# Editing a nanobody against a SixA phosphatase family protein

The target is a SixA phosphatase family protein from Flavihumibacter.

Target sequence: MRQFFPFLILLSILSITSCTQKYFIVRHAEKAQPSDGIVMNTPNDPPLSAAGNQRALALKERLSAEKIDAIFSTNTVRTLSTAAGVAADKKLEVQQYAKVDSSLITKLRSQKGNVLIVGHSNTVDDLVNGLMGKEEFKDLPDTAYDNLFIVLVKGKRLTFLREKFGQPSQ

Starting nanobody, numbered sequentially along the chain: EVQLVESGGGLVQPGRSLTLSCAASGFTFEDNYVGWYRQAPGKQRELVAAIIDIVTRYADSVKGRFTISRDNAKNSIYLQMNSLRPEDTALYYCAARDPATGPAYWGQGTQVTVSS

Predicted structure:
């Protein structure tokens, strides 16, 4: 009995896919002001305002369909509160960092998947620039709460995108 | 009516431990921002420890010595204070806030005095 079994498995060999890794970078949401009547408010570590809590919910909704594999935040009530809904939804711990330096950028680049990073108005540009490897990026707004900064990594290609989320901020 | 009731304060020697408790009525700690704050004479009120959903926050001065926990079945939060120092002397407040809407709620405070 002569059998000819031309089985072609070339489809799996010819399919080359390149995964895109995403870094999502946001400033903490709106903080409470003394005029908001929030008794938990302290001068050095204010909580989110009502608008800030709505923005944290909007961030959770914006990232609900994204696969998030790691979350980083500084150690303040406002930054941790901005991250908390995503952390709960994705069942992730929030990893804390103190400052944006080369050690942090190396750690962020070592992550195996998509990353959310929550920072401050004076550090989110350092996060983007560090991940992009470019010092010339200077047009990041420092006063807006509604910006979502995205760094896409596909092989050696880096792409920077900027989106808006939630209610417009001023 | 919302009430937060602290207990467990007192006079202790340096290096000793205390556990503070806060029980809530008319408010549920689960799924809300809850925390411990303190105020020493002549100082501003400061955060000691908080639970923000599943995330914990500690002031740097207490990290490694104090532990916040929540028991949802008892609707209570706790502050385990180890290796107490004279600088920990303060009135300790339990606080809670509904993150969606609300004003913060405060207890009356419990005094902790660390002295030889």
């Amino acid at each position: 009995m002569r059998q000819f079994f031309p089985f072609l498995i070339l489809l799996s060999i010819l399919s080359i896919t390149s995964c895109t890794q995403k870094y999502f970078i946001v400033r903490h949401a709106e903080k409470a002001q003394p005029s908001d009547g929030i008794v938990m408010n302290t001068p050095n570590d204010p909580p989110l305002s009502a608008a800030g809590n709505q923005r944290a919910l909007a961030l959770k909704e914006r990232l609900s369909a994204e696969k998030i594999d790691a979350i980083f935040s500084t150690n303040t009530v406002r930054t941790l509160s901005t991250a908390a809904g995503v952390a709960a939804d994705k069942k992730l711990e929030v990893q804390q960092y103190a400052k944006v330096d080369s050690s942090l950028i190396t750690k962020l680049r070592s992550q195996k998947g998509n990353v959310l990073i929550v920072g401050h108005s004076n550090t989110v540009d350092d996060l983007v620039n560090g991940l992009m490897g470019k010092e010339e990026f200077k047009d990041l707004p420092d006063t807006a709460y509604d910006n979502l900064f995205i760094v896409l990594v596909k092989g050696k290609r880096l792409t920077f995108l900027r989106e808006k989320f939630g209610q417009p901020s001023q | 009516e919302v009430q937060l009731v602290e207990s467990g304060g007192g006079l202790v020697q340096p290096g000793r431990s205390l556990t503070l408790s806060c029980a809530a009525s008319g408010f549920t700690f689960e799924d809300n921002y809850v925390g411990w704050y303190r105020q020493a004479p002549g100082k501003q009120r400061e955060l000691v420890a908080a639970i923000i959903d599943i995330v914990t926050r500690y002031a740097d001065s207490v990290k490694g010595r104090f532990t916040i926990s929540r028991d949802n079945a008892k609707n209570s939060i706790y502050l385990q204070m180890n290796s107490l120092r004279p600088e920990d002397t303060a009135l300790y407040y339990c606080a809670a806030r509904d993150p969606a809407t609300g004003p913060a709620y405060w207890g009356q405070g419990t005094q902790v005095t660390v002295s030889s």

Every structure and binding effect described here is predicted by computation, not measured.

1. What happens when the binder takes Asp53 to Leu in CDR2 and Ala104 to Gly in CDR3? Result: Predicted affinity rises sharply. Asp53 only grazes a target helix, whereas Leu53 rests on its Ala84, plausibly a better partner for a nonpolar side chain. Gly104 gives up contact with target Met40, while binder Tyr37 and Pro103 gain hydrogen bonds to the target backbone at Met40 and Val39. Neither edit can be credited alone, and both enter the parent sequence, on which the next candidate builds.

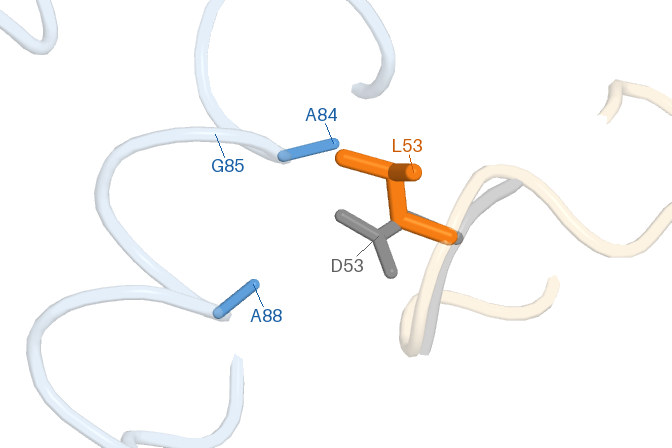
Asp53 to Leu near target Ala84, Gly85 and Ala88, with the old side chain gray, the new orange and target residues blue. Throughout, dashed lines are the polar contacts of just the one model drawn; the text goes by what most predictions agree on, which may be fewer bonds.

2. How does the binder fare with Gly35 to Lys in CDR1 and Ile54 to Thr in CDR2? Result: It is far inferior by the score, and the parent sequence stays. No reliable bound arrangement emerges. Lysine may crowd the space beside target Met40, and polar threonine may weaken isoleucine's packing against target Ala87 and Ala88.

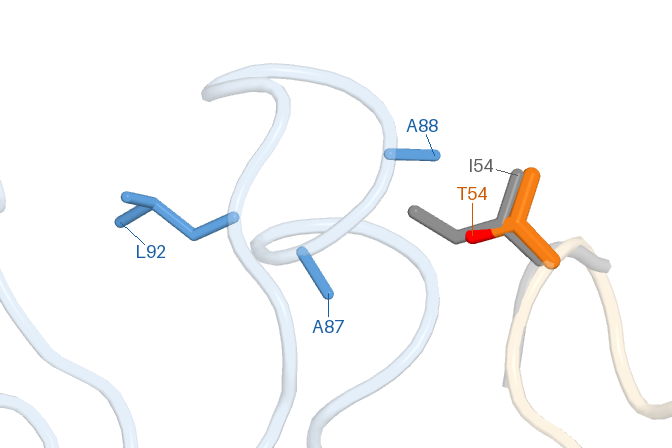
Ile54 to Thr, overlaid on the parent's pose, near target Ala87, Ala88 and Leu92.

3. What about Ile54 to Met with Pro99 to Gln in CDR3? Result: Computed binding goes down, and both edits are dropped. Methionine touches target Ala88 but loses Ala87, so branched isoleucine may fit this helix better. Gln99 keeps the backbone hydrogen bond to target Asn53 without proline's packing, and binder Pro103 loses its bond to target Val39.

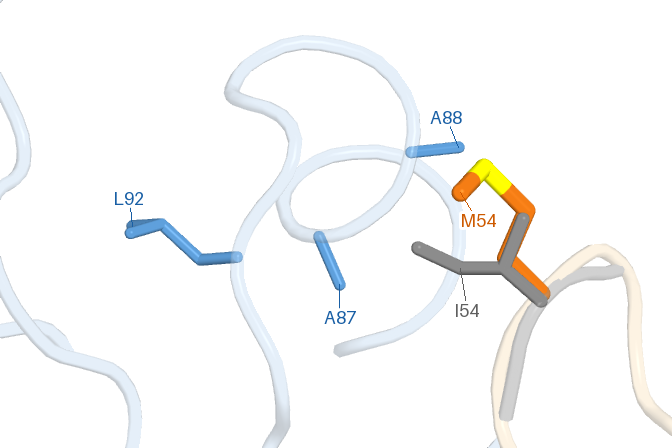
Ile54 to Met beside target Ala87, Ala88 and Leu92.

4. What does Tyr33 to Leu in CDR1 do alone? Result: The candidate is superior by the score and becomes the parent sequence. Leucine keeps the contact with target Met40 and gives up tyrosine's hydrogen bond to target Asn53. That bond appears dispensable, and a smaller nonpolar side chain may sit more comfortably against methionine.

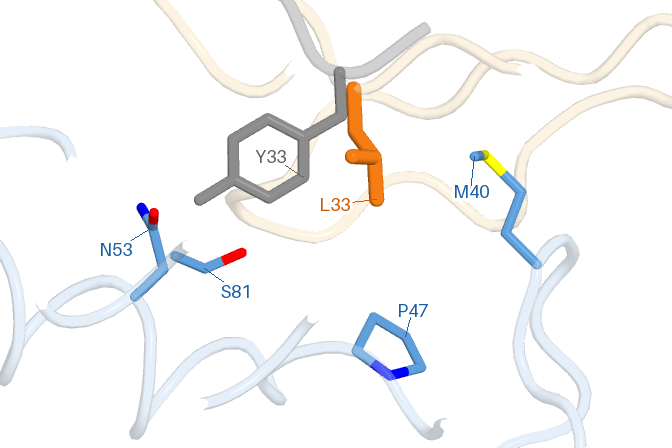
Tyr33 to Leu among target Met40, Pro47, Asn53 and Ser81.

5. What follows from two CDR3 edits, Pro99 to Thr and Pro103 to Lys? Result: Predicted affinity rises, and both are carried forward. Thr99 lies against target Asn53 and adds a backbone hydrogen bond to it. Lys103 loses proline's backbone bond to target Val39, but binder Arg97 now bonds there. Binder Leu33 and Leu53 also reach target Val77 and Ala88, respectively. Removing the prolines may let the loop settle differently.

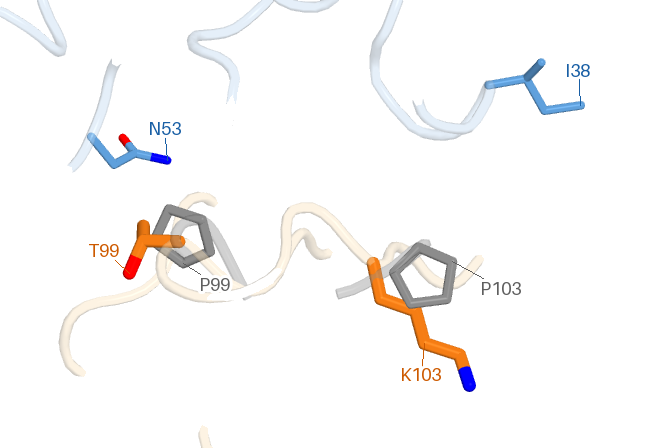
Pro99 to Thr and Pro103 to Lys with target Ile38 and Asn53.

6. How do Val55 to Trp and Arg57 to Gln, both in CDR2, compare with the parent sequence? Result: A much weaker binder is expected, so neither is kept. In the parent, Val55 nestles among target Leu80, Ala84 and Val94, and Arg57 forms a salt bridge with target Asp45. The candidate cannot be placed with confidence, so excess bulk and lost charge are only possible causes.

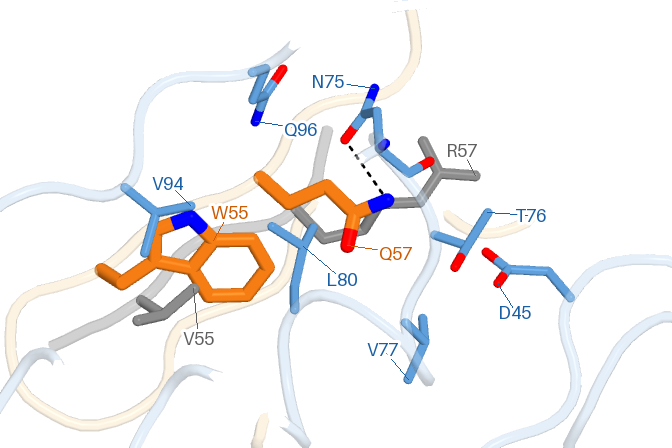
Val55 to Trp and Arg57 to Gln near target Asp45, Asn75, Leu80 and Val94.

7. What is the effect of Arg57 to Tyr with Thr99 to Gly? Result: Computed binding is about level, and the parent sequence stands. Tyrosine loses the salt bridge and a hydrogen bond to the target's Asn75 backbone, but still covers target Asn75, Thr76 and Leu80 and adds Val77, which may compensate. Gly99 retains the backbone bond to target Asn53, which requires no side chain.

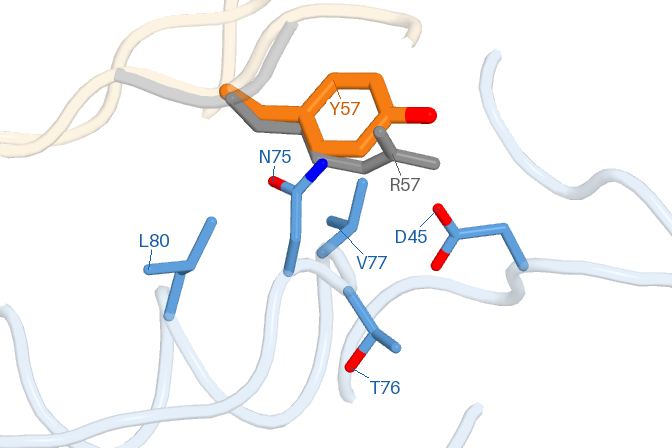
Arg57 to Tyr near target Asp45, Asn75, Val77 and Leu80.

8. What comes of Val55 to Ser with Arg57 to Trp? Result: Predicted affinity falls, and the pair is set aside. Tryptophan hydrogen-bonds to target Asp45 and the Asn75 backbone, though it offers no charge. Small, polar serine touches target Ala84 but loses Leu80 and Val94, and binder Ile52 also leaves Ala84. Thinner nonpolar packing is a plausible cause.

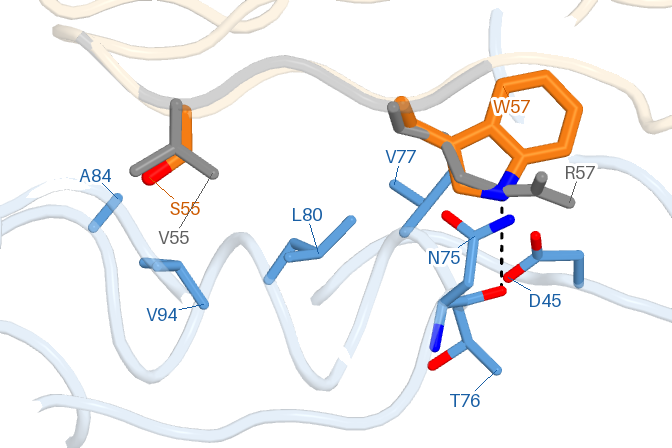
Val55 to Ser and Arg57 to Trp near target Asp45, Leu80, Ala84 and Val94.

9. How does Gly102 to Phe in CDR3 perform? Result: It is inferior by the score and is not adopted. Glycine hardly meets the target, while the ring lies on target Ser49 and Ala50. However, binder Tyr37 loses its bond to target Met40, and binder Leu53 and Thr99 lose some packing, suggesting that accommodating the ring costs more than it adds.

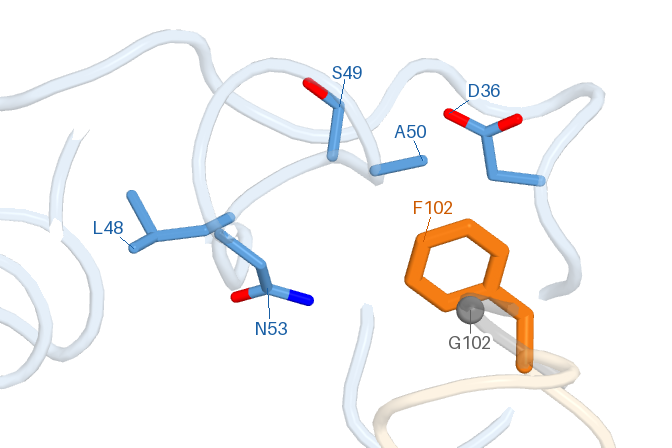
Gly102 to Phe near target Asp36, Ser49 and Ala50.

10. What if Arg57 to Tyr comes with Arg97 to Thr in CDR3? Result: Predicted affinity is essentially unchanged, as is the parent sequence. Tyr57 again trades polar bonds for contact with target Val77. Thr97 loses arginine's bond to target Val39 and its packing against Pro47. Neither arginine seems indispensable, though the edits could offset each other.

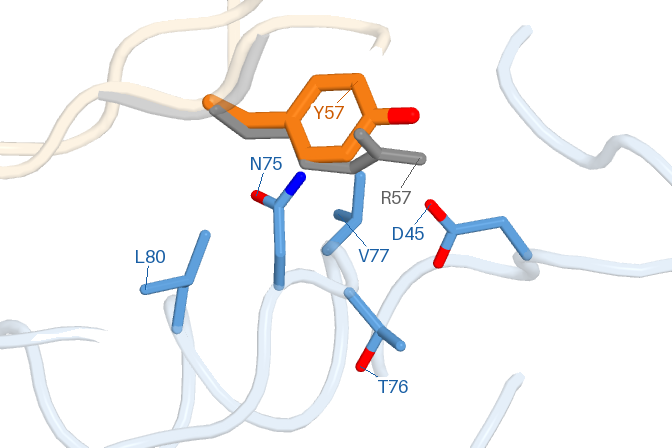
Arg57 to Tyr beside target Asp45, Thr76, Val77 and Leu80.

11. Where do Gly35 to Arg in CDR1 and Ala96 to Ile in CDR3 lead? Result: Computed binding goes down steeply, and both are discarded. Neither new side chain makes a firm target contact, while binder Leu33 loses its packing and Tyr37 its hydrogen bond at target Met40. As with lysine at position 35, added bulk or charge may disturb the methionine's seat.

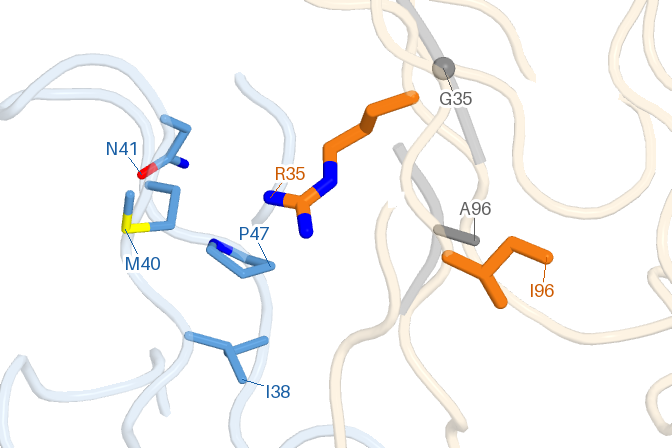
Gly35 to Arg and Ala96 to Ile near target Ile38, Met40, Asn41 and Pro47.

12. What do Arg97 to Gln and Gly104 to Ala do together? Result: The candidate is comparable by the score, so the parent sequence remains. Gln97 exchanges the bond to target Val39 for bonds to target Leu48 and Asn53. Ala104 lies along target Ile38, Val39 and Met40, with a backbone bond to Ile38. These gains may be balanced by the loss of binder Tyr37's hydrogen bond and Trp106's packing on that loop.

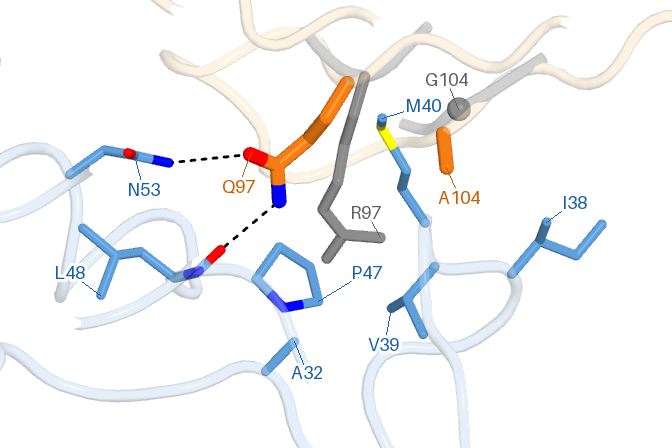
Arg97 to Gln and Gly104 to Ala near target Ile38, Met40, Leu48 and Asn53.

13. How about Val55 to Ile with Thr101 to Phe in CDR3? Result: This is expected to be a far weaker binder and is not retained. Ile55 meets the same three target residues as valine, and position 101 still only brushes target Ala50. Binder Ile52 changes partners and Leu53 leaves target Ala88, but the contacts do not clearly explain so large a drop.

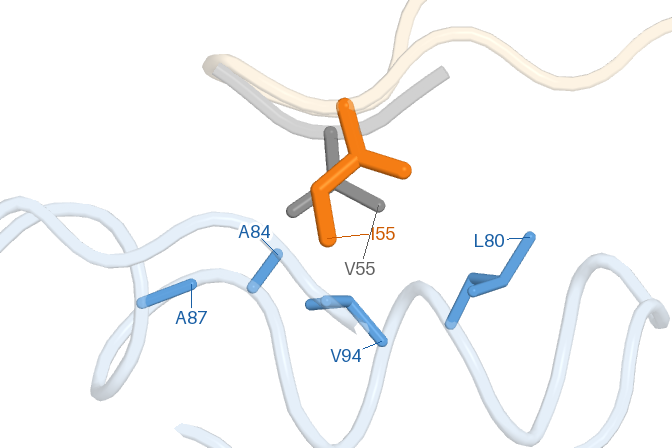
Val55 to Ile among target Leu80, Ala84, Ala87 and Val94.

14. What does Gly104 to Tyr do alone? Result: Predicted affinity falls sharply, and glycine stays. The ring gains contact with target Ile38, but binder Leu33 and Ala95 lose their packing on target Met40, and Tyr37 its bond there. Since alanine is tolerated in candidate 12, size is the likely problem.

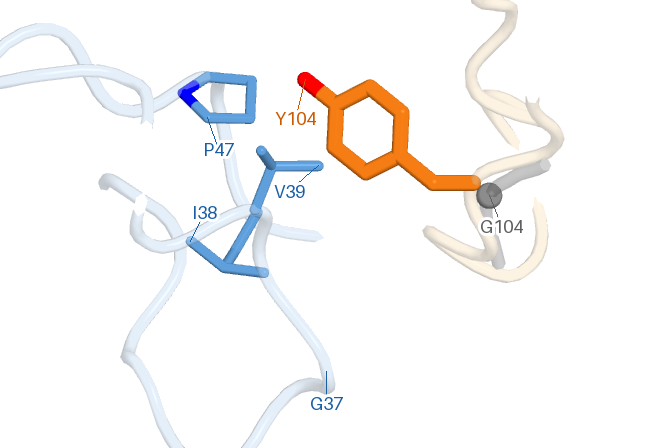
Gly104 to Tyr near target Gly37, Ile38, Val39 and Pro47.

15. What changes with Thr99 to Val? Result: Computed binding holds roughly steady, and threonine is retained. Similarly shaped valine preserves both the packing and the backbone hydrogen bond at target Asn53, suggesting that threonine's hydroxyl contributes little.

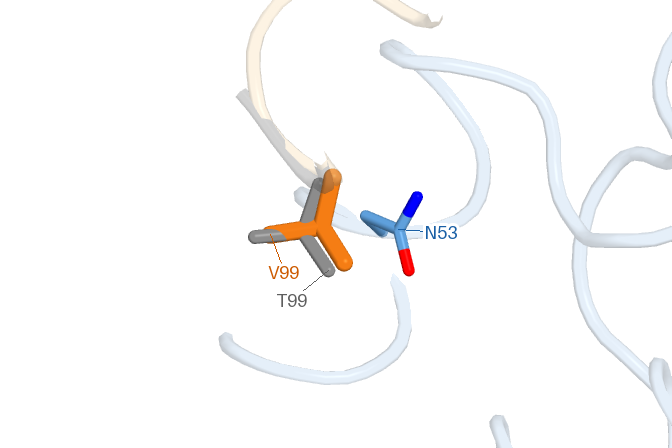
Thr99 to Val beside target Asn53.

16. How does Val55 to Phe fare alone? Result: It is far inferior by the score, so valine stays. Phenylalanine keeps target Leu80 and Val94 but leaves Ala84 for Asn75 and Gln96. The binder shifts, and its Ile52, Leu53 and Ile54 each lose an alanine contact on the target helix. The ring appears too large for valine's site.

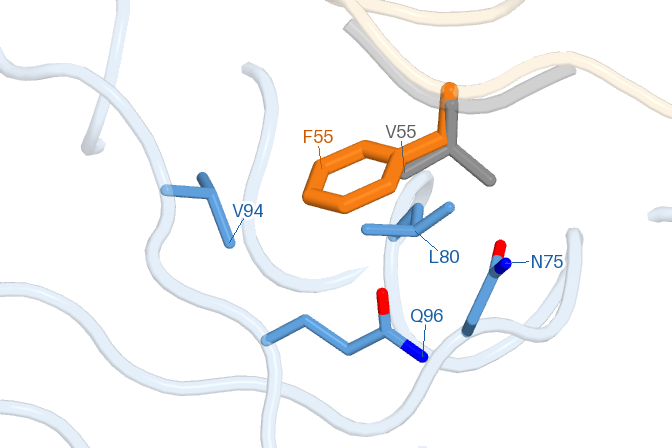
Val55 to Phe, with the parent overlaid on the new pose, near target Asn75, Leu80, Val94 and Gln96.

Candidate 5 is the best overall and is predicted to bind far more strongly than the start, with a confidently modelled interface. It carries Tyr33 to Leu, Asp53 to Leu, Pro99 to Thr, Pro103 to Lys and Ala104 to Gly.

Final sequence: EVQLVESGGGLVQPGRSLTLSCAASGFTFEDNLVGWYRQAPGKQRELVAAIILIVTRYADSVKGRFTISRDNAKNSIYLQMNSLRPEDTALYYCAARDTATGKGYWGQGTQVTVSS

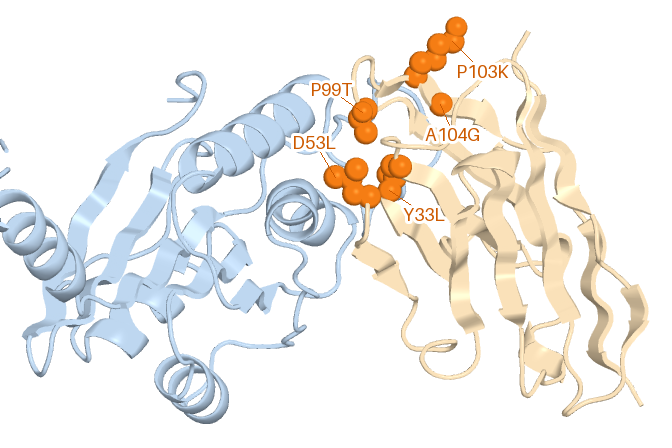
The final complex, with the target pale blue, the binder pale orange and side chains that differ from the start as orange spheres.

The predictions favor close nonpolar packing in two regions. Binder Ile52, Leu53, Ile54 and Val55 cover the target's alanine-rich helix with branched aliphatic side chains, and every candidate replacing Ile54 or Val55 scores lower, though usually alongside another edit. Binder Leu33, Tyr37 and Ala95 surround target Met40, with glycine favored nearby at binder position 35 and glycine or alanine at 104.

The polar contacts allow more choice. Binder Arg57 pairs with target Asp45, yet candidates with tyrosine there score similarly. Position 97 also tolerates change in the pairs tried, and position 99 bonds through its backbone, with threonine and valine about equal. The predictions argue against bulky side chains at binder positions 35, 55, 102 and 104, and against new contacts that come at the expense of those with the target helix or Met40.